# Fitting a nanobody to a YCII-related protein

How can one binder suit a surface that mixes oily, polar and charged groups? The site on this YCII-related domain-containing protein from Rhodobacterales spans strands and neighbouring loops. Its hydrophobic side chains invite burial, while its polar groups need partners to replace any water they lose. All structures and binding effects here, however plausible, are computed and have not been measured.

Target sequence: MTHWTVTFQDAPDMARVRADRARRDAHIAFVRAHPELQIGGALAMRPEQDFPGAIWNVEAASRDAVERLILRDPYYVASLRRYQITKWGRLPVTDAPVA

Starting nanobody: QVQLVESGGGLVQAGGSLRLSCAASGYTLILFIVGWYRQAPGKERELVAGIVFIAGFTYYADSVKGRFTISRDNAKNTVYLQMNSLKPEDTAVYYCAAQDLLNPDLGYWGQGTQVTVSS

Here is the predicted structure of the unmutated complex.
């Protein structure tokens, strides 16, 4: 299993999506159905926080598996929510010098 | 100039403790994943523990769960690795690395700090 972080960048109108009661209930059910998914509660619980919109931590076998979770989340709206998927341990690196 | 500076390494007896620090200068860690990696002689570098700085999500390798704790101090722009119950197999050079959440191809490494655990 591999660890991924998803960073969401939301347009201002995304606040209306999050405030929609039916979408919120569906989103909560979605989160409960996916134990591999952790959502950054502090960012999600304080609407006045503009950045990054939301952060997820995900355990998944592939980037495609992570992307399927993103696209199936009831909060996902393609015109309002952009995302970046970051694999843990995959850094563009200059080798550290041996001391 | 953008730098990560590790400190806190050294020689310690088995069962002992060390606290590593990774301080960033020239940029804020708020939008970074910060990880501690280690490399023992003849082995590949492995991720030991990590934290998403802004959200506080943590990760631990199975070999260190329950013994190591990663934490952050926002005011000091610093990440810590508390290493307890150290074993000889924990002997390695420990590297701090920061990966940009908005530009995942961008990242920075520290120069490493030696941890040696004697039996």
């Amino acid at each position: 299993m591999t660890h991924w972080t998803v960073t969401f960048q939301d347009a201002p109108d995304m606040a209306r999506v999050r405030a929609d009661r039916a979408r919120r209930d569906a989103h909560i059910a979605f989160v409960r159905a996916h134990p591999e998914l952790q959502i950054g509660g502090a960012l999600a619980m304080r609407p006045e926080q503009d950045f990054p919109g939301a952060i997820w931590n995900v355990e998944a076998a592939s980037r495609d598996a992570v992307e399927r979770l993103i696209l199936r989340d009831p909060y996902y709206v393609a015109s309002l929510r952009r995302y970046q998927i970051t694999k843990w341990g995959r850094l563009p690196v200059t080798d550290a010098p041996v001391a | 100039q953008v730098q990560l500076v590790e400190s806190g390494g050294g020689l310690v007896q088995a069962g002992g403790s060390l606290r590593l620090s990774c301080a960033a200068s020239g940029y804020t860690l708020i939008l970074f994943i910060v990880g501690w990696y280690r490399q023992a002689p003849g082995k590949e570098r492995e991720l030991v523990a990590g934290i998403v700085f802004i959200a506080g999500f943590t990760y631990y390798a199975d070999s260190v769960k329950g013994r190591f704790t990663i934490s952050r101090d926002n005011a000091k722009n610093t990440v810590y690795l508390q290493m307890n119950s150290l074993k000889p197999e924990d002997t390695a050079v420990y590297y701090c690395a920061a990966q940009d959440l908005l530009n995942p191809d961008l990242g920075y490494w520290g120069q490493g700090t030696q941890v040696t655990v004697s039996s």

Numbering is sequential along each chain, with no antibody scheme. At the start, the binder's I33, L47, V52 and Y59 gather around target W88, while its Y37, Q99 and W109 meet target L91. Each trial mutates the template, meaning the best binder so far.

## Trial 1

What do A to T at position 55 and Y to R at position 59 do to complex formation?

Prediction: Complex formation is favoured, and both mutations enter the template. In CDR2, A55 only grazes target I55, whereas the larger threonine rests against it and target G41. Arginine keeps the tyrosine's contacts with target H3 and W88, adding a hydrogen bond to H3 and a salt bridge to target E59. A long, positively tipped side chain plausibly suits rings beside an acid, though either mutation may contribute.

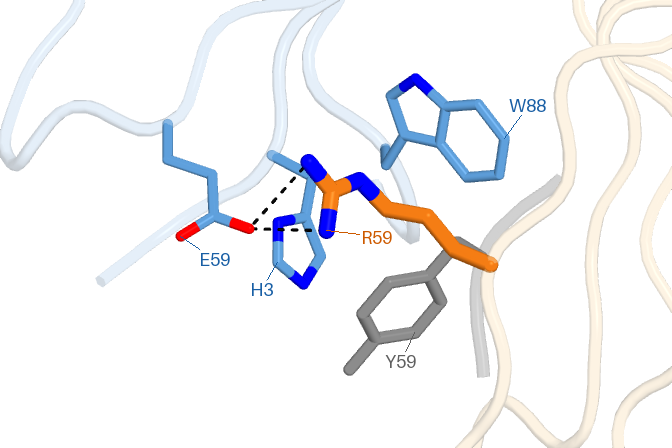
Y to R at position 59 beside target H3, E59 and W88, with the old side chain gray, the new one orange and target residues blue. Here and below, any dashes link polar atoms that lie close in one sampled model; the text counts only contacts that most of the models share.

## Trial 2

Would D to S at position 100 with Y to N at position 108 improve on the template?

Prediction: Yes, an improvement, and both are carried forward. In CDR3, residue 100 skims target T86 before and after, while residue 108 gives up target T94 and only brushes L91. These contacts explain little. Elsewhere, binder L102 gains a backbone hydrogen bond to target Q84 and binder L47 regains contact with W88, so the benefit may be indirect.

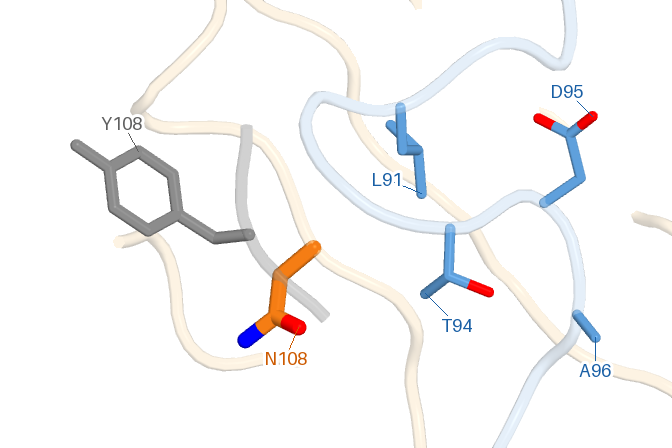
Y to N at position 108, with target L91, T94, D95 and A96.

## Trial 3

Are L to G at position 101 and P to N at position 104 likely to hurt the interaction?

Prediction: Yes, badly, and no reliable complex emerges. In the template, L101 lies against target T5 and T7, while P104 is just within reach of target P92. Introducing glycine and removing proline may together loosen CDR3 too much, but their effects are not separated.

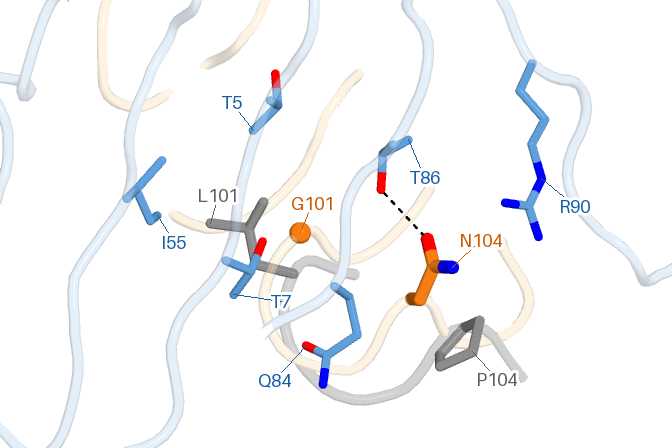
L to G at position 101 and P to N at position 104, with target T5, T7, Q84 and T86.

## Trial 4

After I to F at position 30 and L to Y at position 101, does the modelled binder attach better?

Prediction: No, far less well, with no trustworthy placement. I30 in CDR1 has no steady target contact to lose. Tyrosine may be too bulky for the leucine's place against target T5 and T7, though the phenylalanine could also interfere.

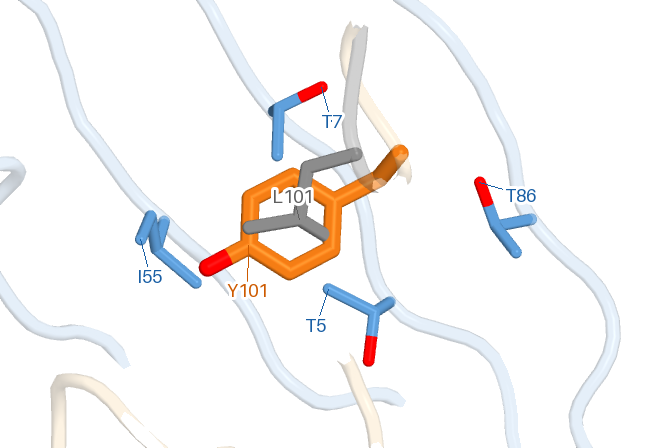
L to Y at position 101, with target T5, T7, I55 and T86.

## Trial 5

Is G to S at position 50 with L to P at position 101 an upgrade or a downgrade?

Prediction: A steep downgrade, leaving the binding arrangement uncertain. Binder G50 sits at the edge of target W88, where a side chain might crowd the interface. Proline restricts the backbone and removes its NH, which may distort CDR3 beside target T5 and T7.

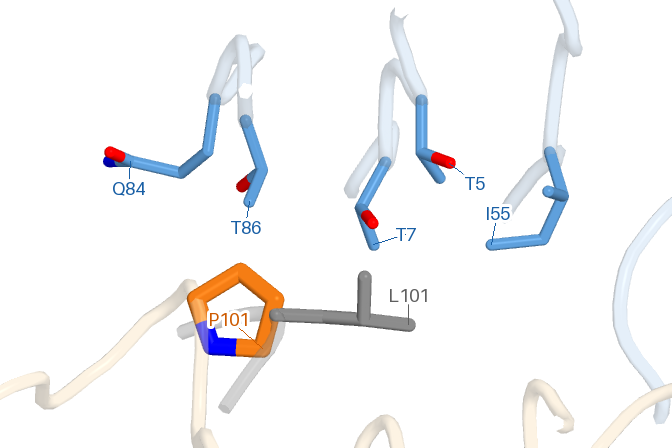
L to P at position 101, with target T5, T7, Q84 and T86.

## Trial 6

With I to F at position 54 and L to S at position 101, is the binder likely to gain or lose affinity?

Prediction: It is expected to lose a great deal, and no convincing complex forms. I54 in CDR2 nestles against target L43 and F51. Phenylalanine is also hydrophobic, but its broad ring may not fit there. The serine meanwhile removes the leucine that meets target T5 and T7.

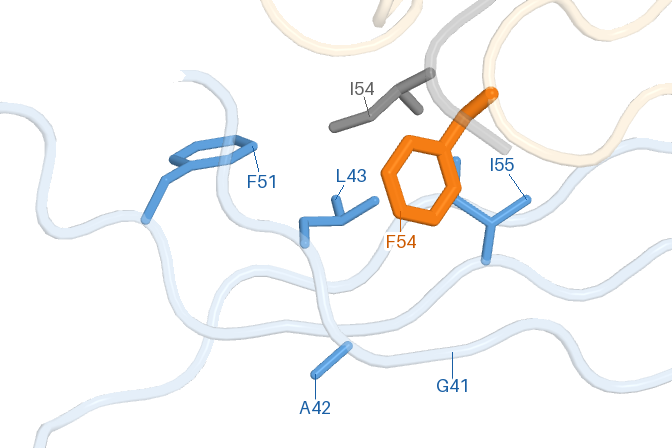
I to F at position 54, with target L43, F51 and I55.

## Trial 7

How do L to F at position 31 and I to K at position 33 affect complex formation?

Prediction: It is strongly disfavoured. In CDR1, F31 keeps the leucine's contact with target F51 but loses P52. I33 lies across target T5, T86 and W88, and lysine hydrogen-bonds to both threonines. However, the binder shifts, breaking its R59 salt bridge and the bond from its Q99 to the target's K87 backbone. The new bonds apparently cannot repay these losses and the likely cost of burying a charge.

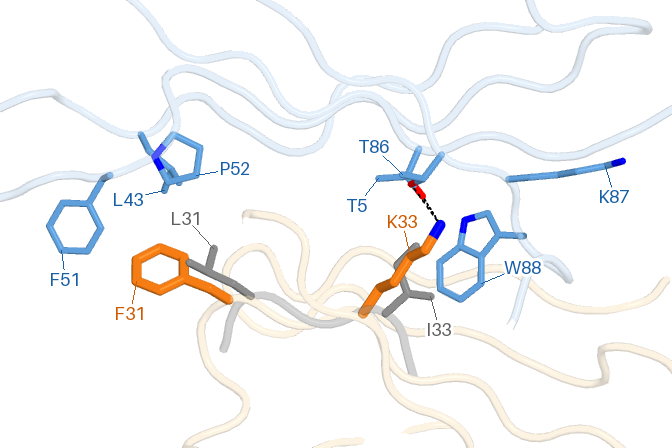
I to K at position 33 and L to F at position 31, with target T5, F51, T86 and W88.

## Trial 8

Would Q to N at position 99 with D to Y at position 105 make a better binder?

Prediction: No, a major setback. Q99 in CDR3 runs along target T86, W88, G89 and L91, hydrogen-bonding to the backbone of K87, G89 and R90. Asparagine, one carbon shorter, keeps only the R90 bond, suggesting that reach matters. Y105 touches target V93 where aspartate has no steady partner, but this does not rescue the pair.

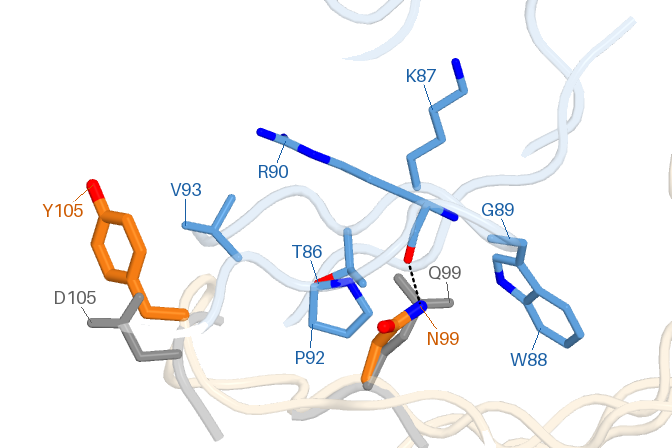
Q to N at position 99 and D to Y at position 105, with target K87, G89, R90 and V93.

## Trial 9

Are I to R at position 30 and L to G at position 101 likely to harm binding?

Prediction: No, they should help, and both join the template. Arginine gives the previously unengaged position 30 a salt bridge to target D50. Glycine trades the leucine's contacts with target T5 and T7 for a backbone hydrogen bond to T7. The binder shifts, its S100 backbone bonding to target T86 and its P104 settling against Q84 and I85, although hydrogen bonds to target H3 and Q84 are lost.

Losing the leucine may let CDR3 approach the strands more closely. The same glycine fares poorly in trial 3, so its value seems to depend on the accompanying mutation.

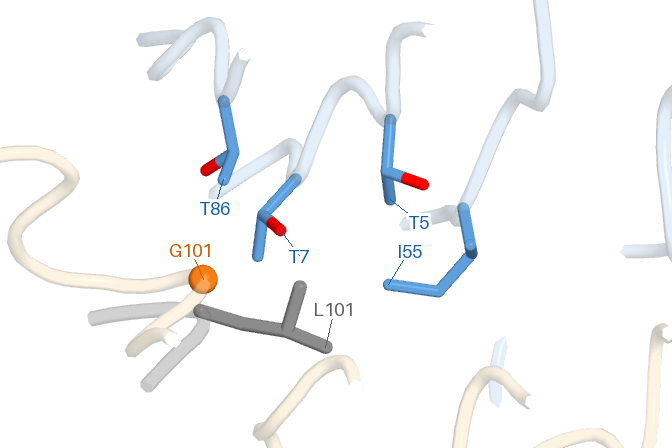
L to G at position 101, with target T5, T7, I55 and T86.

## Trial 10

Following F to L at position 57 and R to Y at position 59, does the modelled binder hold on better?

Prediction: No, much less well. Leucine keeps the phenylalanine's contacts with target Q38 and N57 and adds I39 and G40. Tyrosine touches only target H3, surrendering W88 and the E59 salt bridge. The lost charge pair is a likely cause, consistent with trial 1.

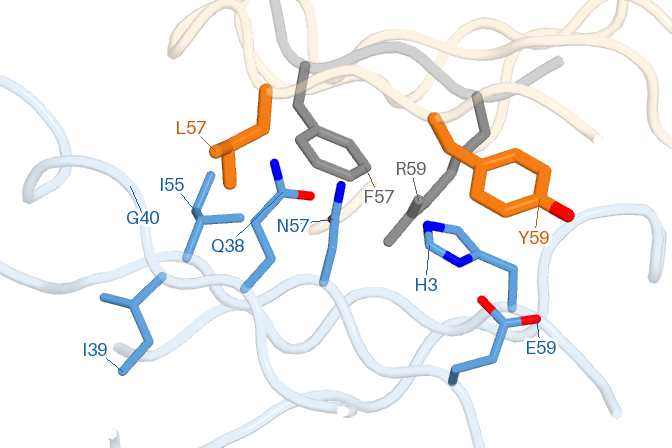
F to L at position 57 and R to Y at position 59, with target H3, Q38, N57 and E59.

## Trial 11

Is R to H at position 59 with L to Y at position 106 a step up or down?

Prediction: A step down. Histidine still meets target H3 and W88, but a hydrogen bond to target E59 replaces the salt bridge. Being shorter and mostly uncharged, it probably complements that acid less well. Residue 106 in CDR3 stays peripheral, brushing target P92 and T94 instead of L91.

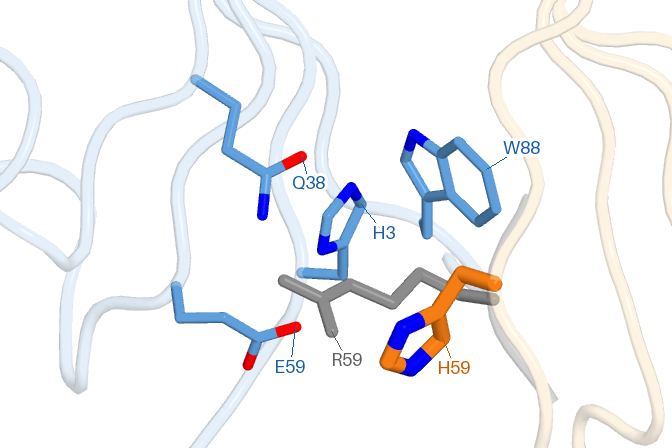
R to H at position 59, with target H3, E59 and W88.

## Trial 12

Should R to S at position 30 with I to P at position 33 raise or lower affinity?

Prediction: Affinity is expected to fall sharply, and the binder finds no dependable position. Serine cannot reproduce the salt bridge to target D50. Proline removes the isoleucine spanning target T5, T86 and W88, and may also bend CDR1.

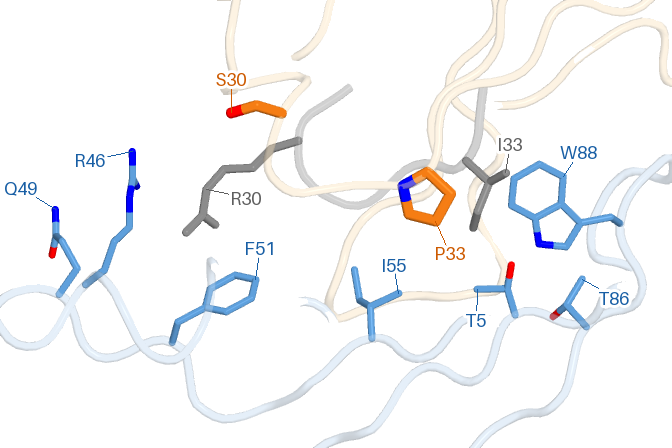
I to P at position 33 and R to S at position 30, with target T5, F51, T86 and W88.

## Trial 13

What happens to complex formation with G to A at position 50 and F to E at position 57?

Prediction: It is heavily disfavoured, with no credible docking. Alanine adds bulk near target W88. Glutamate replaces the ring lying on target Q38 and N57 with a negative charge, which nearby target E59 might repel. Either could be responsible.

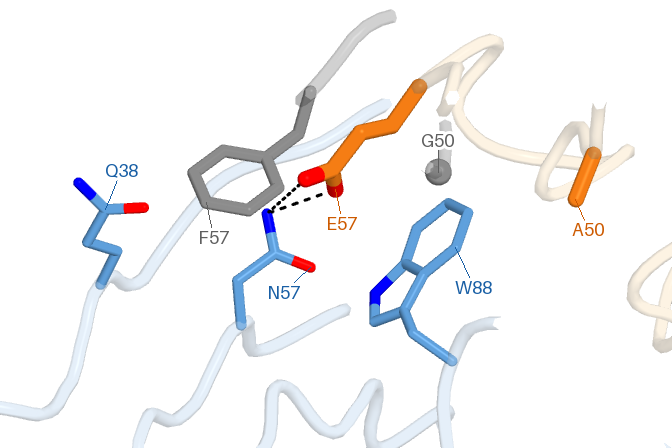
F to E at position 57 and G to A at position 50, with target Q38, N57 and W88.

## Trial 14

Would L to D at position 31 with S to I at position 100 outdo the template?

Prediction: No, it is a severe setback, with no reliable fit. Aspartate is a poor chemical substitute for the leucine against target F51, especially with target D50 nearby. S100 bonds to target T86 through its backbone, which a branched isoleucine might displace.

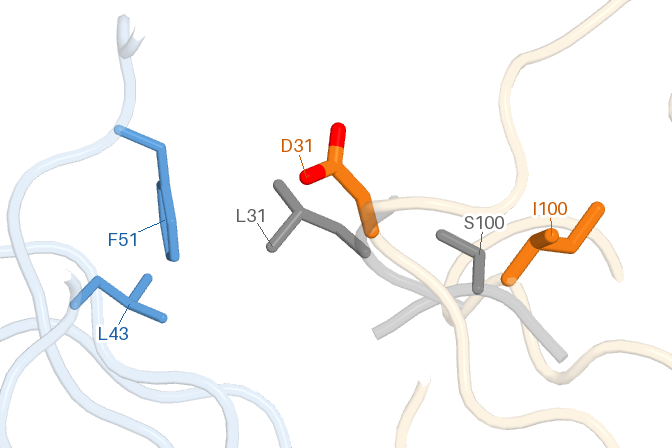
L to D at position 31 and S to I at position 100, overlaid on the template's pose, with target L43 and F51.

## Trial 15

Will L to T at position 31 and P to N at position 104 weaken the modelled interaction?

Prediction: Yes, greatly, and the complex is left undefined. Threonine offers target F51 less hydrophobic surface than leucine. P104 now rests along target Q84, I85 and T86, and its ring may also brace CDR3. Asparagine here accompanies a large loss in trial 3 too, though it is never tested alone.

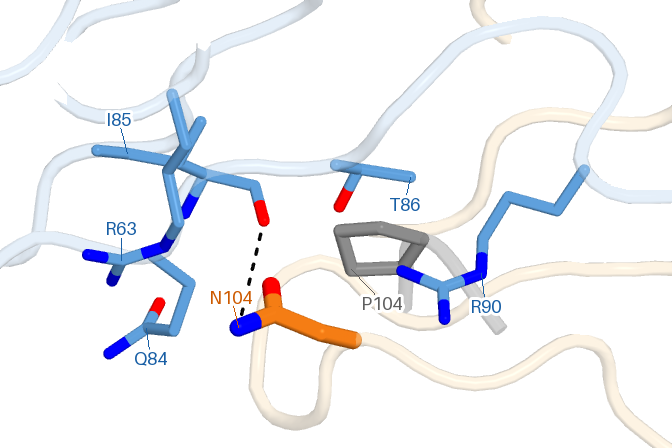
P to N at position 104, with target Q84, I85 and T86.

## Trial 16

With G to T at position 50 and L to F at position 106, does the binder attach better in the model?

Prediction: No, far worse, without a settled orientation. Binder L106 makes only glancing contact with target L91, so its contacts explain little. Serine, alanine and now threonine at binder position 50 all appear in poorly performing pairs, suggesting little room near target W88.

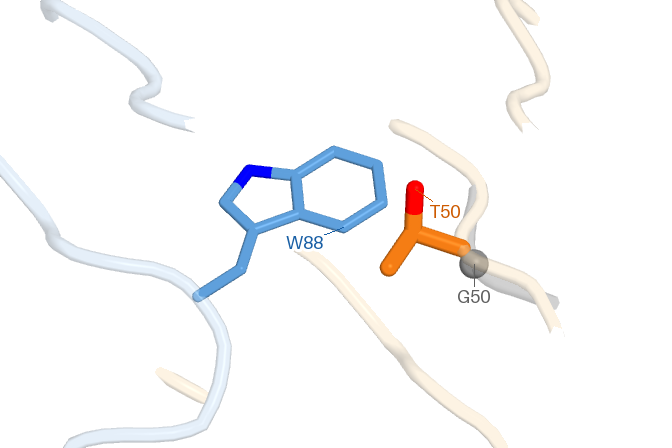
G to T at position 50, overlaid on the template's pose, with target W88.

## Trial 17

Does L to W at position 31 with Q to N at position 99 upgrade or downgrade the binder?

Prediction: It is a large downgrade, yielding no convincing complex. Tryptophan may overfill the leucine's place beside target F51. As in trial 8, asparagine is probably too short to maintain the glutamine's bonds along the target backbone.

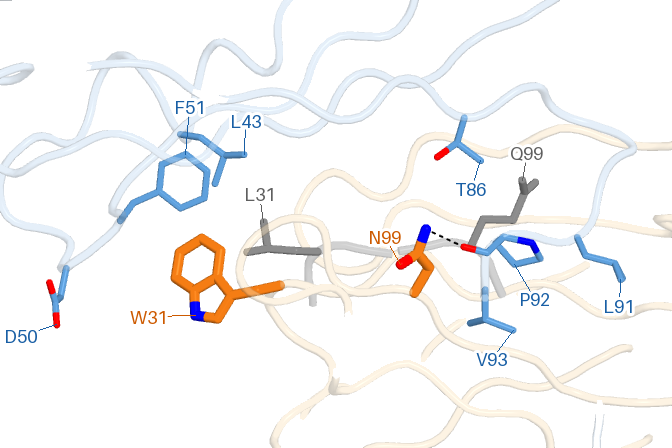
Q to N at position 99 and L to W at position 31, with target F51, T86 and L91.

## Trial 18

Are R to F at position 59 and L to S at position 102 likely to add affinity or cost it?

Prediction: A heavy loss is expected, with no trustworthy placement. Phenylalanine can neither salt-bridge nor hydrogen-bond to target E59. In CDR3, serine removes the leucine that reaches target Q9 and F51, so separate parts of the interface may suffer together.

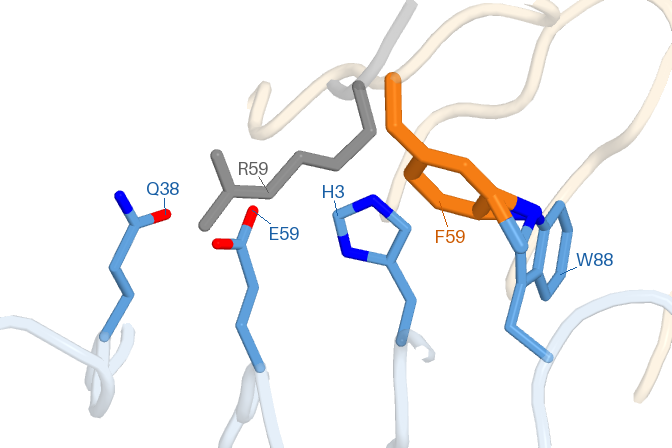
R to F at position 59, with target H3, Q38, E59 and W88.

## What does this target want?

The best design comes from trial 9. It carries R30, T55, R59, S100, G101 and N108, and is predicted to bind far better than the start, with a confidently modelled interface.

Final nanobody: QVQLVESGGGLVQAGGSLRLSCAASGYTLRLFIVGWYRQAPGKERELVAGIVFITGFTRYADSVKGRFTISRDNAKNTVYLQMNSLKPEDTAVYYCAAQSGLNPDLGNWGQGTQVTVSS

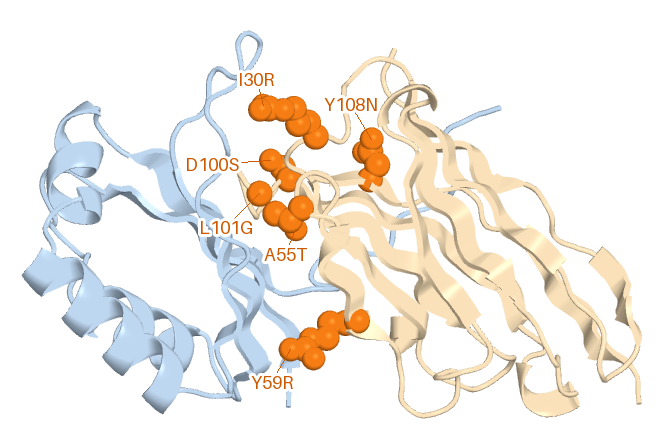
The final complex, with the target pale blue, the binder pale orange and side chains that differ from the start as orange spheres.

Mutations come in pairs throughout, so preferences at individual positions are inferences. The predictions favour a hydrophobic core: binder I33 and L47 against target W88, L31 and L102 against F51, I54 against L43, and W109 against L91. Binder T55 and F57 extend the contact to target I55, Q38 and N57.

Around that core, they favour complementary charges, with binder R59 facing target E59, binder R30 facing target D50, and binder D105 facing target R90. In CDR3, they favour glutamine at 99 to reach the target's loop backbone, small residues at 100 and 101 whose backbones bond to target T86 and T7, and proline at 104 against target Q84 to T86.

They argue against adding any side chain at binder position 50, shortening Q99, removing the charge at 59, or putting lysine or proline at 33. Leucine at 31 is also best kept, since aromatic, polar and acidic replacements all appear in designs predicted to bind far less well.